Minibinder variants against an HPF/RaiA family protein

The target is an HPF/RaiA family ribosome-associated protein from Actinomycetota, or possibly one domain of it.

Target sequence: MAWTVTVRVGSRVERERFDDLALALEAIEARGRELERTGPRETVNLRVRRFDPAQQVVARIELSGPERFIANVNGGVDVRGDGAVEAFEGRVRRRVIEQRKGESAYAALRRALSPG

Starting binder sequence: KTLEEFLQEVKETLRRKLYEKAREVLKKNPNASLKKVDEEVSDKGWEIYENFQKKADGLGNEFVRNLNETYLRYFGEVLAKILKEVDELQKQ

Computed backbone of the complex, before any changes:
């Protein structure tokens, strides 16, 4: 079954399909870690900004699937302006996934979306 | 502009433009899958969010924070309605 990962950064939207959930989740983490490291808004000049970059969502990486079902499994991560990452699940009523102590947002996403 | 007026503008814009996008997709391809409609409408939703985020940057942290919360909730509600209506229409 196909899983779709959608990466949204500014006006750019990219989609990639994966044969299984584990591969899709690995891709989400790889791309999310890249976006954390580059900090797409890290150079924000706080002297001229009237808001905290941590309040902005600068990238969203979404997961949906399996392909044949519209409301089967949905989730993803948001990358904020300061590089912080927050996992969520759901489509209609998205819920933030609370990270356990020592747990990354990506591990939390895996925990929430894994069968069982 | 008050926070309430700003958030109402966000909701009104989402509802109007997301339905407009759904109609565009179906006009171009009446047999578009629900997945395709979802993807096209969701891309429009993100575009709307990005535009409002720029506006909120000029208004302050309260506006930026509340925009994100409102978008997440209201977008999902509108999208679900759109997809249900499309599904029902295509079964006729």
């Amino acid at each position: 079954m196909a899983w779709t990962v959608t990466v949204r950064v500014g006006s750019r939207v990219e989609r990639e399909r994966f044969d299984d959930l584990a591969l899709a989740l690995e891709a989400i983490e790889a791309r999310g870690r890249e976006l954390e490291r580059t900090g797409p808004r890290e150079t924000v000049n706080l002297r001229v900004r009237r808001f905290d970059p941590a309040q902005q969502v600068v990238a969203r990486i979404e997961l949906s699937g399996p392909e044949r079902f519209i409301a089967n499994v949905n989730g993803g991560v948001d990358v904020r302006g300061d590089g912080a990452v927050e996992a969520f699940e759901g489509r209609v009523r998205r819920r933030v996934i609370e990270q356990r102590k020592g747990e990354s947002a990506y591990a939390a996403l895996r925990r929430a979306l894994s069968p069982g | 502009k008050t926070l309430e007026e700003f958030l109402q503008e966000v909701k009104e814009t989402l509802r109007r433009k997301l339905y407009e996008k759904a109609r565009e997709v179906l006009k171009k391809n009446p047999n578009a899958s629900l997945k395709k409609v979802d993807e096209e409408v969701s891309d429009k939703g993100w575009e709307i969010y990005e535009n409002f985020q720029k506006k909120a940057d000029g208004l302050g942290n309260e506006f930026v924070r509340n925009l994100n919360e409102t978008y997440l909730r209201y977008f999902g509600e509108v999208l679900a309605k759109i997809l249900k209506e499309v599904d029902e229409l295509q079964k006729q």

All structures and binding effects described here are model predictions, not experimental measurements.

The first mutant carries the binder substitutions Ser42→Thr and Arg65→His. Ser42, in helix 2, hydrogen-bonds to target Arg91, and Arg65, in helix 3, grazes target Gln55. This binder is predicted to engage the target far less tightly than the start, which remains the working design. No reliable complex emerges, and neither substitution can be singled out.

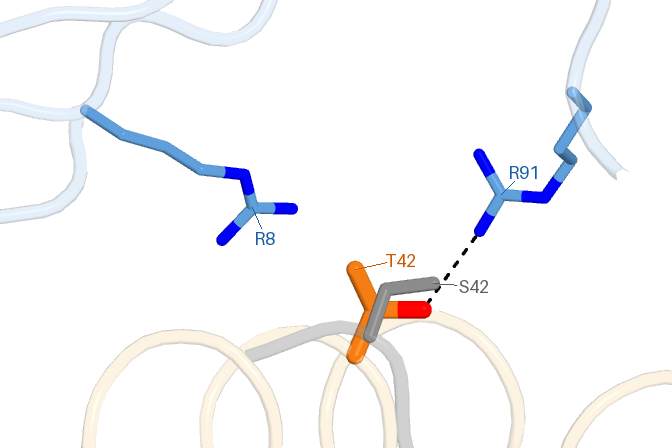
Ser42→Thr near target Arg8 and Arg91, with the old side chain gray, the new one orange and target residues blue. In every panel, a dashed line is a polar contact in that particular model; the discussion ignores those that don't recur across predictions.

Asp43→His replaces a helix 2 residue that forms salt bridges with target Arg8 and Arg15. Taken on its own, it appears in the model to disfavor binding strongly. The binder can no longer be placed with confidence, probably because histidine lacks the negative charge that suits these arginines.

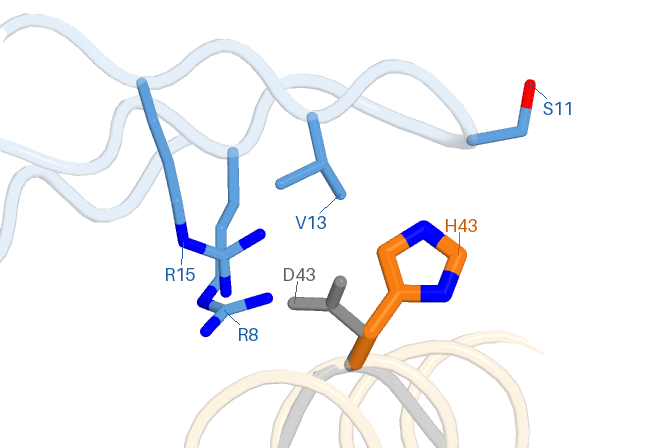
Asp43→His overlaid on the earlier pose, near target Arg8, Val13 and Arg15.

Trp46→Asn and Gln53→His both alter helix 2. Trp46 lies against target Arg8, Val57 and Arg60 and hydrogen-bonds to the backbone of target Gly10, while Gln53 touches target Gln56 and bonds to the backbone of target Val57. On this prediction, the pair would make binding much weaker. The bound arrangement is uncertain. Losing the broad indole surface is a plausible cause, though His53 may contribute.

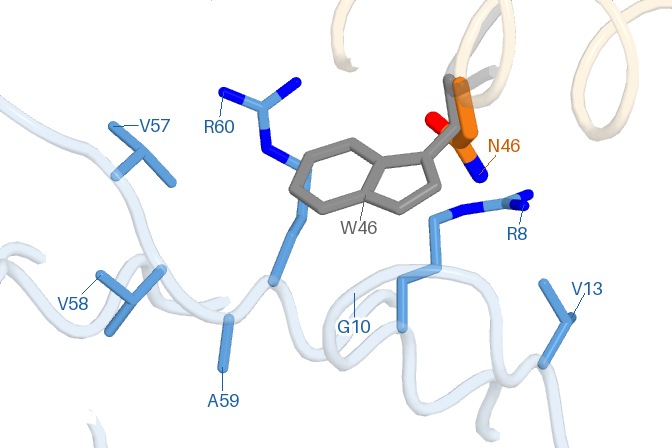
Trp46→Asn overlaid on the earlier pose, near target Arg8, Gly10, Val57 and Arg60.

Asp43→Tyr comes with Asn61→His. Asp43 pairs with target Arg8 and Arg15, and Asn61, in helix 3, rests on target Phe51 and Asp52, hydrogen-bonding to the latter's backbone. With these substitutions, the modelled association seems to deteriorate sharply. There is no dependable structure to inspect, but the result again fits a need for charge at binder position 43.

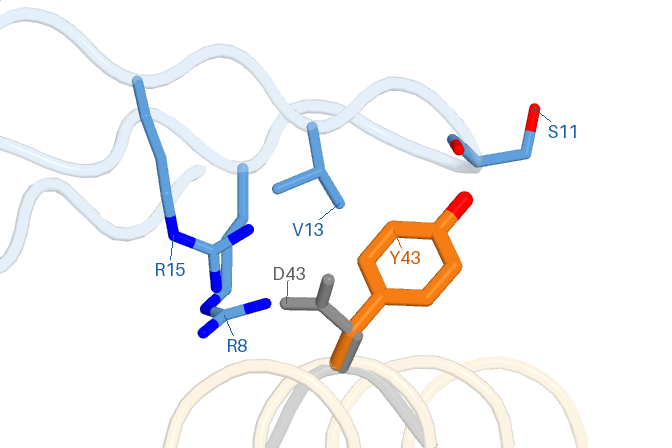
Asp43→Tyr overlaid on the earlier pose, near target Arg8, Val13 and Arg15.

Asp43→Leu, Glu50→Phe and Val64→Ile are evaluated together. Asp43 bridges the target arginines, Glu50 brushes target Gly10 and Val57, and Val64 sits against target Gln55. The result is predicted to be a far looser binder than the working design. Its placement is unresolved. Leucine is close to aspartate in size but cannot form salt bridges, which may be enough to explain the loss.

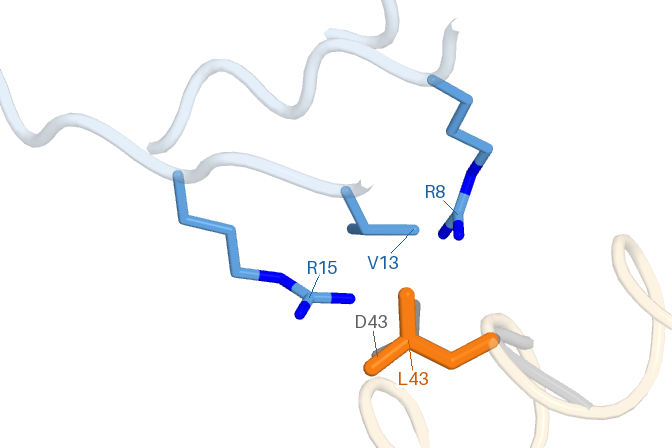
Asp43→Leu overlaid on the earlier pose, near target Arg8, Val13 and Arg15.

Asp57→Met changes a residue late in helix 2 that touches target Phe51 and hydrogen-bonds to target Gln56. The binder bearing it is predicted to engage the target more tightly, and becomes the working design. Met57 gives up the hydrogen bond and lies against both residues. A flexible, nonpolar side chain probably suits the aromatic ring better than a carboxylate does.

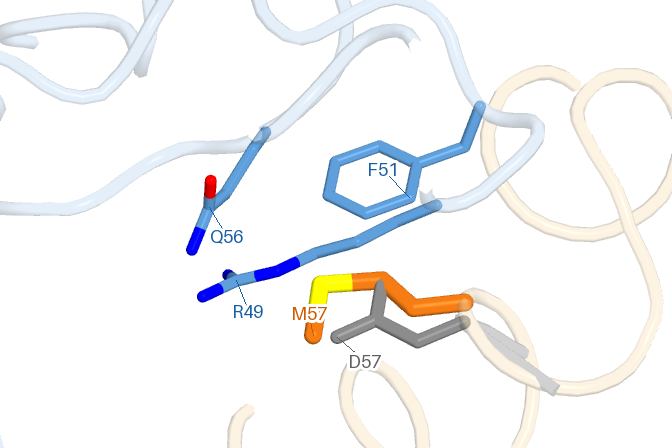
Asp57→Met beside target Arg49, Phe51 and Gln56.

Asp43→Ile and Leu79→Lys replace the partner of target Arg8 and Arg15 and a helix 3 leucine resting on target Arg91. Taken together, they appear to disfavor binding heavily in the prediction. No trustworthy pose results. The mutant removes an acid and adds a positive charge near an arginine, and either could be costly.

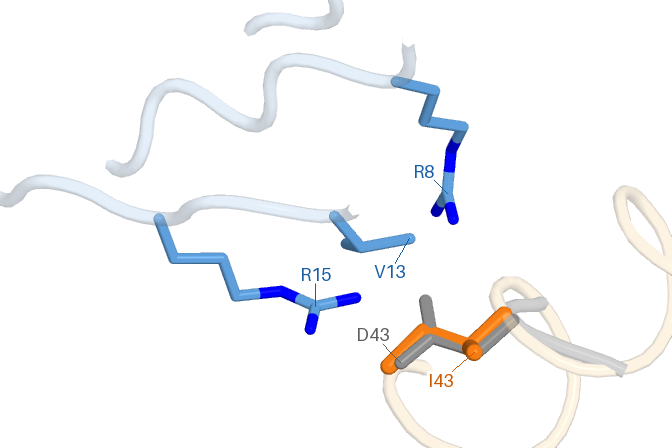
Asp43→Ile overlaid on the earlier pose, near target Arg8, Val13 and Arg15.

Asp38→Ser and Glu50→Met both fall in helix 2. Asp38 forms a salt bridge with target Arg91, and in the working design Glu50 touches target Gly10 and hydrogen-bonds to its backbone. On this prediction, the pair would make binding stronger, and both are carried forward. Ser38 has no lasting contact, Met50 only skims target Val57, and binder Ser42 loses its bond to target Arg91. Meanwhile, binder Leu72 gains a backbone hydrogen bond with target Arg94, and binder Glu77 meets target Val92 and Arg93. The substituted residues' own contacts do not explain the gain, although those along helix 3 might.

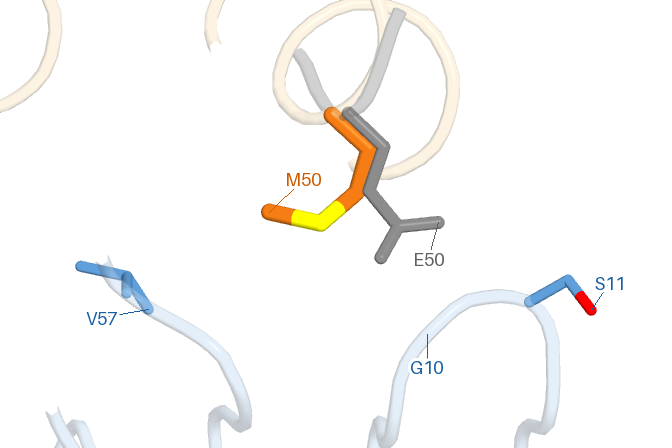
Glu50→Met beside target Gly10, Ser11 and Val57.

The next mutant combines Ser38→Asp, Leu72→Asp and Phe75→Gly. Ser38 has no stable partner. In helix 3, Leu72 lies against target Phe88 and Arg94, with a backbone bond to the latter, and Phe75 grazes the same arginine. With these substitutions, the computed association seems to improve, and all three enter the working design. Binder Asp38 and Ser42 regain target Arg91, Asp72 forms salt bridges with target Arg60 and Arg94, and Gly75 makes no persistent contact. Packing shifts elsewhere, with binder Met50 settling on target Gly10 and binder Trp46 leaving target Val57. Better charge pairing is a likely reason for the gain, though no substitution is isolated.

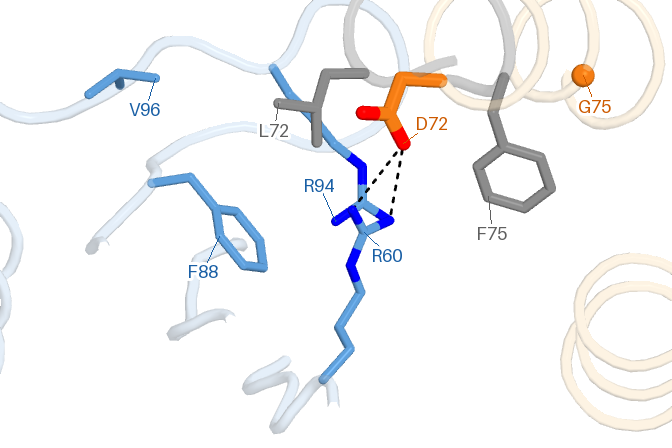
Leu72→Asp and Phe75→Gly beside target Arg60, Phe88 and Arg94.

Asp38→Ser is now paired with Gln53→Leu. Asp38 bridges to target Arg91, and Gln53 hydrogen-bonds to the backbone of target Val57. The resulting binder is predicted to be looser than the working design. Ser38 bonds to the backbone of target Ala71 instead, Leu53 only brushes target Gln56 and Val57, and binder Ser42 and Tyr49 lose their respective contacts with target Arg91 and Val57. Since Ser38 has already appeared in a favorable mutant, the loss of the glutamine's hydrogen bond is the likelier cause.

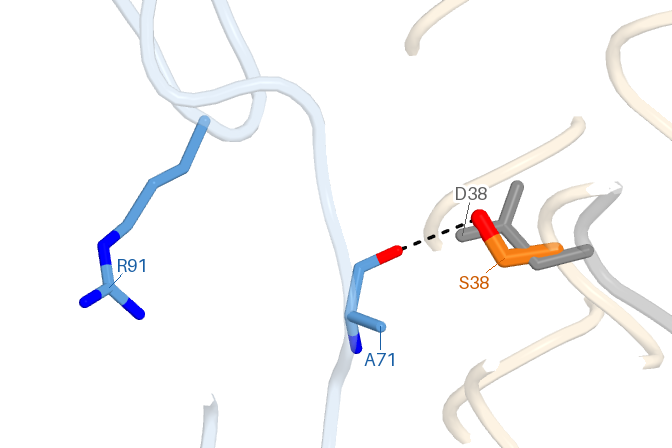
Asp38→Ser beside target Ala71 and Arg91.

Ser42→Tyr and Asp43→Trp alter neighbors in helix 2. Ser42 bonds to target Arg91, while Asp43 pairs with target Arg8 and Arg15 and touches target Val13. The binder bearing both is expected to engage the target far less tightly. Tyr42 hydrogen-bonds to target Glu62, and Trp43 spreads over target Thr6, Arg8, Val13 and Arg15. However, the salt bridges from position 43 vanish, as does that between binder Glu39 and target Arg15. Extra packing apparently cannot replace charge pairing here.

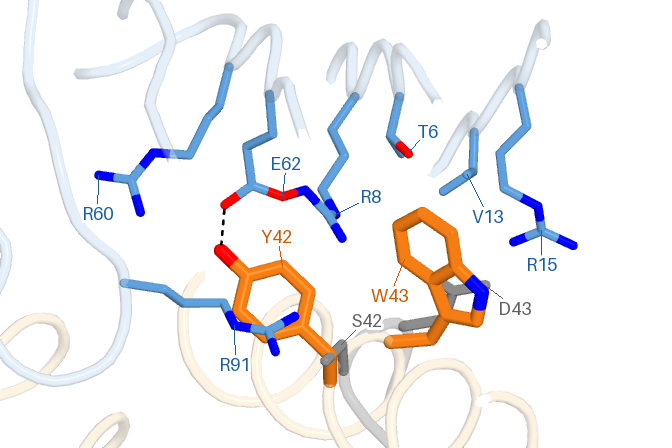
Ser42→Tyr and Asp43→Trp among target Arg8, Val13, Arg15, Glu62 and Arg91.

Glu39→Asp shortens a helix 2 acid that lies against target Arg15 in a salt bridge. Taken on its own, it appears binding-neutral in the model and is not kept. Asp39 makes the same contacts, suggesting that either length of acid can reach.

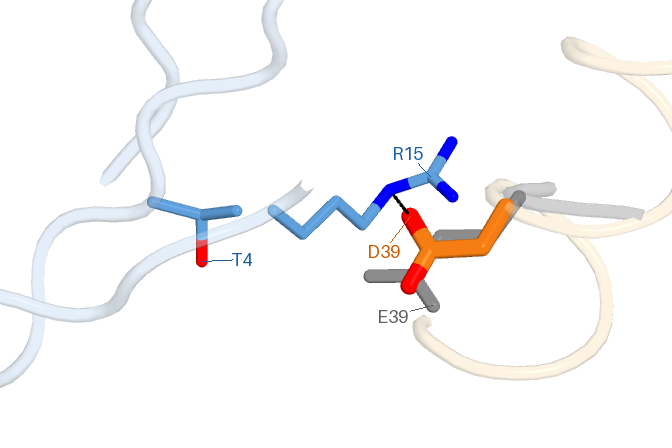
Glu39→Asp beside target Thr4 and Arg15.

Asp38→Trp, Gln53→Met and Gly60→Leu come together. Asp38 pairs with target Arg91, Gln53 bonds to the backbone of target Val57, and the loop residue Gly60 skims target Arg50 and Phe51. On this prediction, the set would make binding much weaker. Trp38 rests on target Ser64, Met53 makes only glancing contact, and Leu60 finds no stable partner. The lost polar interactions probably matter, though their shares cannot be separated.

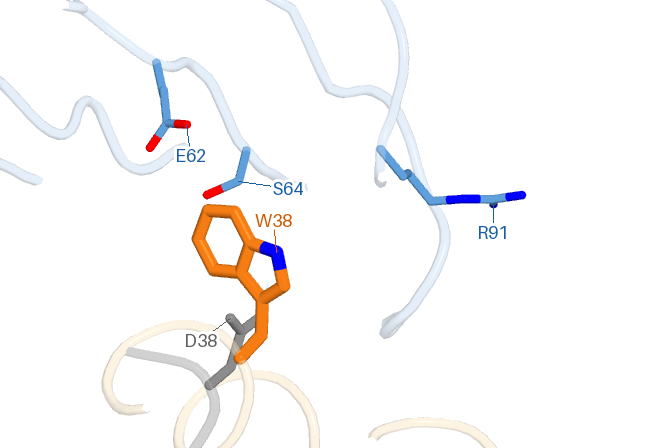
Asp38→Trp beside target Glu62, Ser64 and Arg91.

Asp72→Glu and Glu77→Leu change helix 3, where Asp72 bridges target Arg60 and Arg94 and Glu77 grazes target Val92. With this pair, the predicted association seems to hold, and the working design stays as it is. Glu72 keeps the salt bridges, so charge seems to matter more than length there. Leu77 settles against target Val92 without evident benefit.

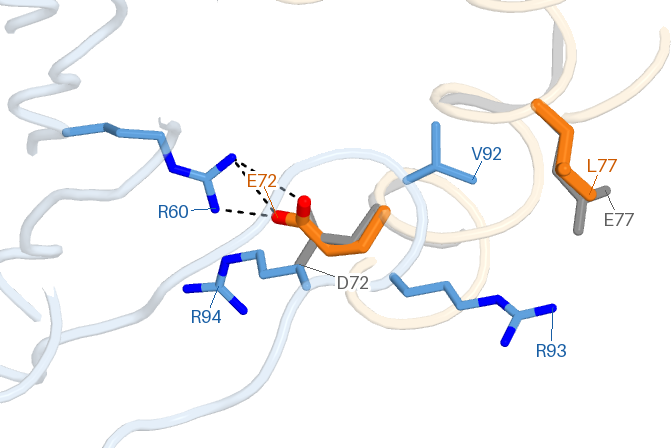
Asp72→Glu and Glu77→Leu beside target Arg60, Val92 and Arg94.

Tyr49→Phe removes the hydroxyl from a helix 2 ring lying on target Val57. The resulting binder is computed to be about as tight as the working design and is not adopted. Phe49 keeps the contact, which suggests that the hydroxyl is dispensable.

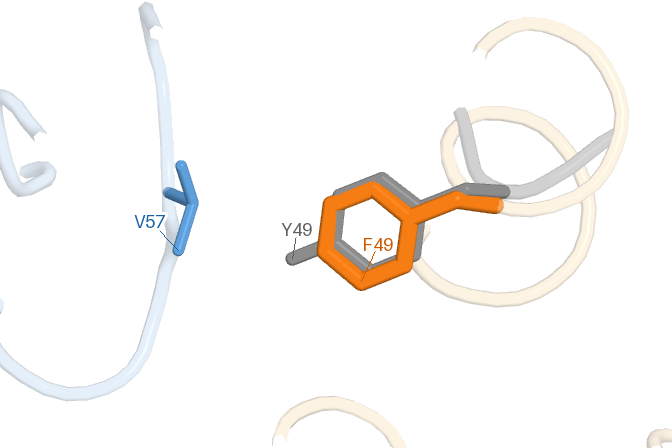
Tyr49→Phe beside target Val57.

Another mutant combines Thr13→Glu, Asp38→Ser and Val64→Leu. Thr13, in helix 1, has no regular target contact, Asp38 pairs with target Arg91, and Val64 touches target Gln55. This binder is predicted to engage the target about as tightly as the working design, which is retained. Glu13 stays unengaged, binder Ser38 and Ser42 largely let go of target Arg91, and Leu64 reaches target Phe51 as well as Gln55. The added packing may offset the lost salt bridge, or that bridge may contribute little.

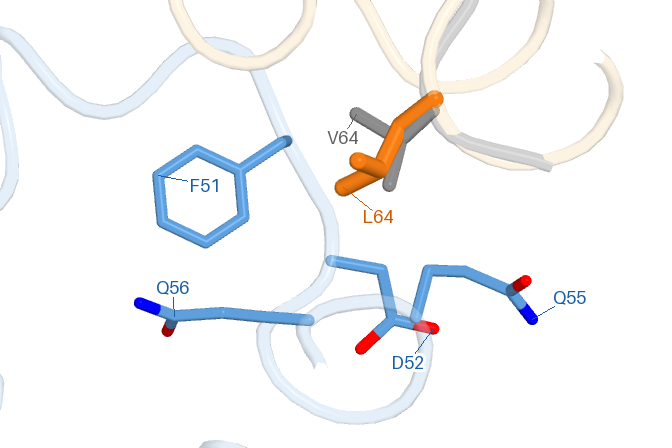
Val64→Leu beside target Phe51, Asp52 and Gln55.

Asp38→Leu and Asp43→Glu replace the partners of target Arg91 and of target Arg8 and Arg15, respectively. Taken together, they appear in the model to disfavor binding strongly. Leu38 has no lasting contact, Glu43 touches target Val13 but forms no salt bridge, and binder Glu39 loses its bridge to target Arg15. Position 43 may therefore need aspartate's short reach as well as its charge, although Leu38 could share the blame.

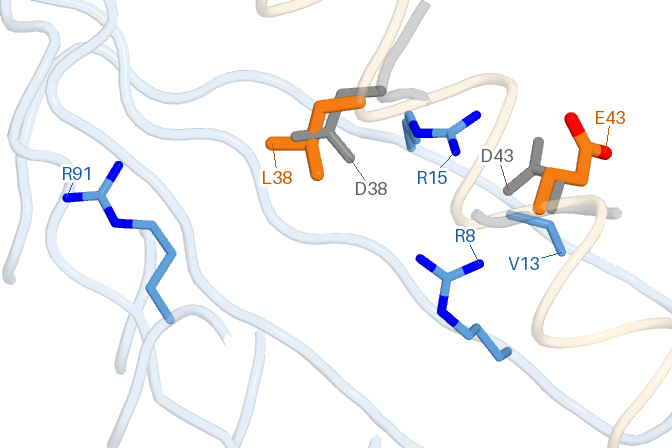
Asp38→Leu and Asp43→Glu beside target Arg8, Val13, Arg15 and Arg91.

Leu59→Ile and Arg73→Glu alter residues that only brush target Arg50 and Val92, respectively. On this prediction, they would make binding little different, and neither is kept. Ile59 still grazes its neighbor and Glu73 has no regular partner, so both positions seem peripheral.

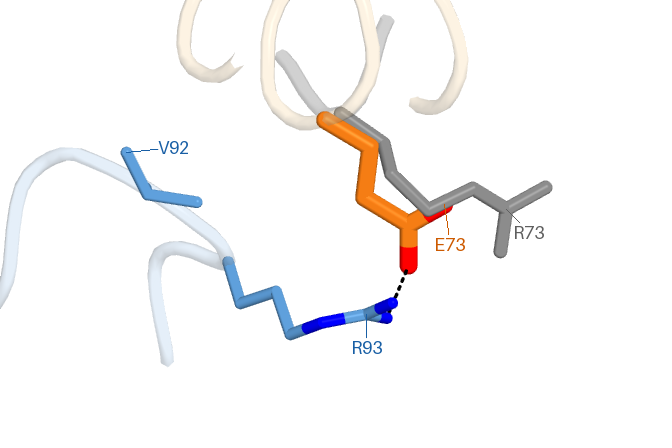
Arg73→Glu beside target Val92 and Arg93.

The best design overall carries Glu50→Met, Asp57→Met, Leu72→Asp and Phe75→Gly. It is predicted to bind far better than the start, with a confidently modelled interface.

Final sequence: KTLEEFLQEVKETLRRKLYEKAREVLKKNPNASLKKVDEEVSDKGWEIYMNFQKKAMGLGNEFVRNLNETYDRYGGEVLAKILKEVDELQKQ

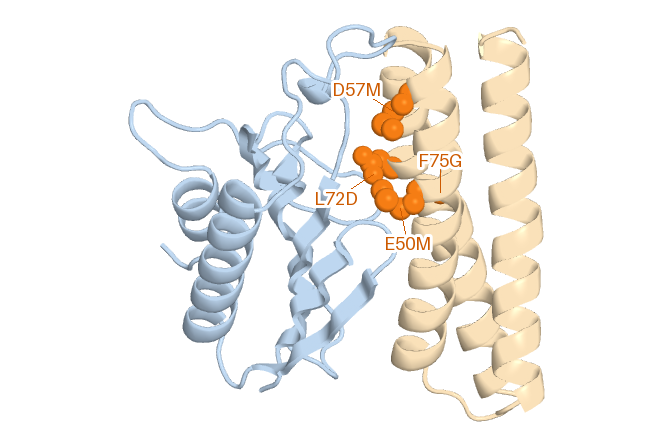
The final complex, with the target pale blue, the binder pale orange and side chains that differ from the start as orange spheres.

The predictions favor a binder whose helices 2 and 3 set acids directly against the target's arginines. The clearest case is Asp43, facing target Arg8 and Arg15: every mutant replacing it fares far worse, although only histidine is tested alone. Either acid appears to serve at binder position 39, facing target Arg15, and at position 72, facing target Arg60 and Arg94. Binder Asp38 and Ser42 hold target Arg91, though serine at 38 is tolerated in some combinations.

Around these charges, the predictions favor methionine at binder position 57 against target Phe51, and accept either tyrosine or phenylalanine at 49 against target Val57. Combined mutants also support keeping binder Trp46 and Gln53, which hydrogen-bond to the target's backbone. They argue against neutral or longer side chains at 43, and against trading the polar contacts at 38, 42 and 53 for nonpolar or aromatic bulk.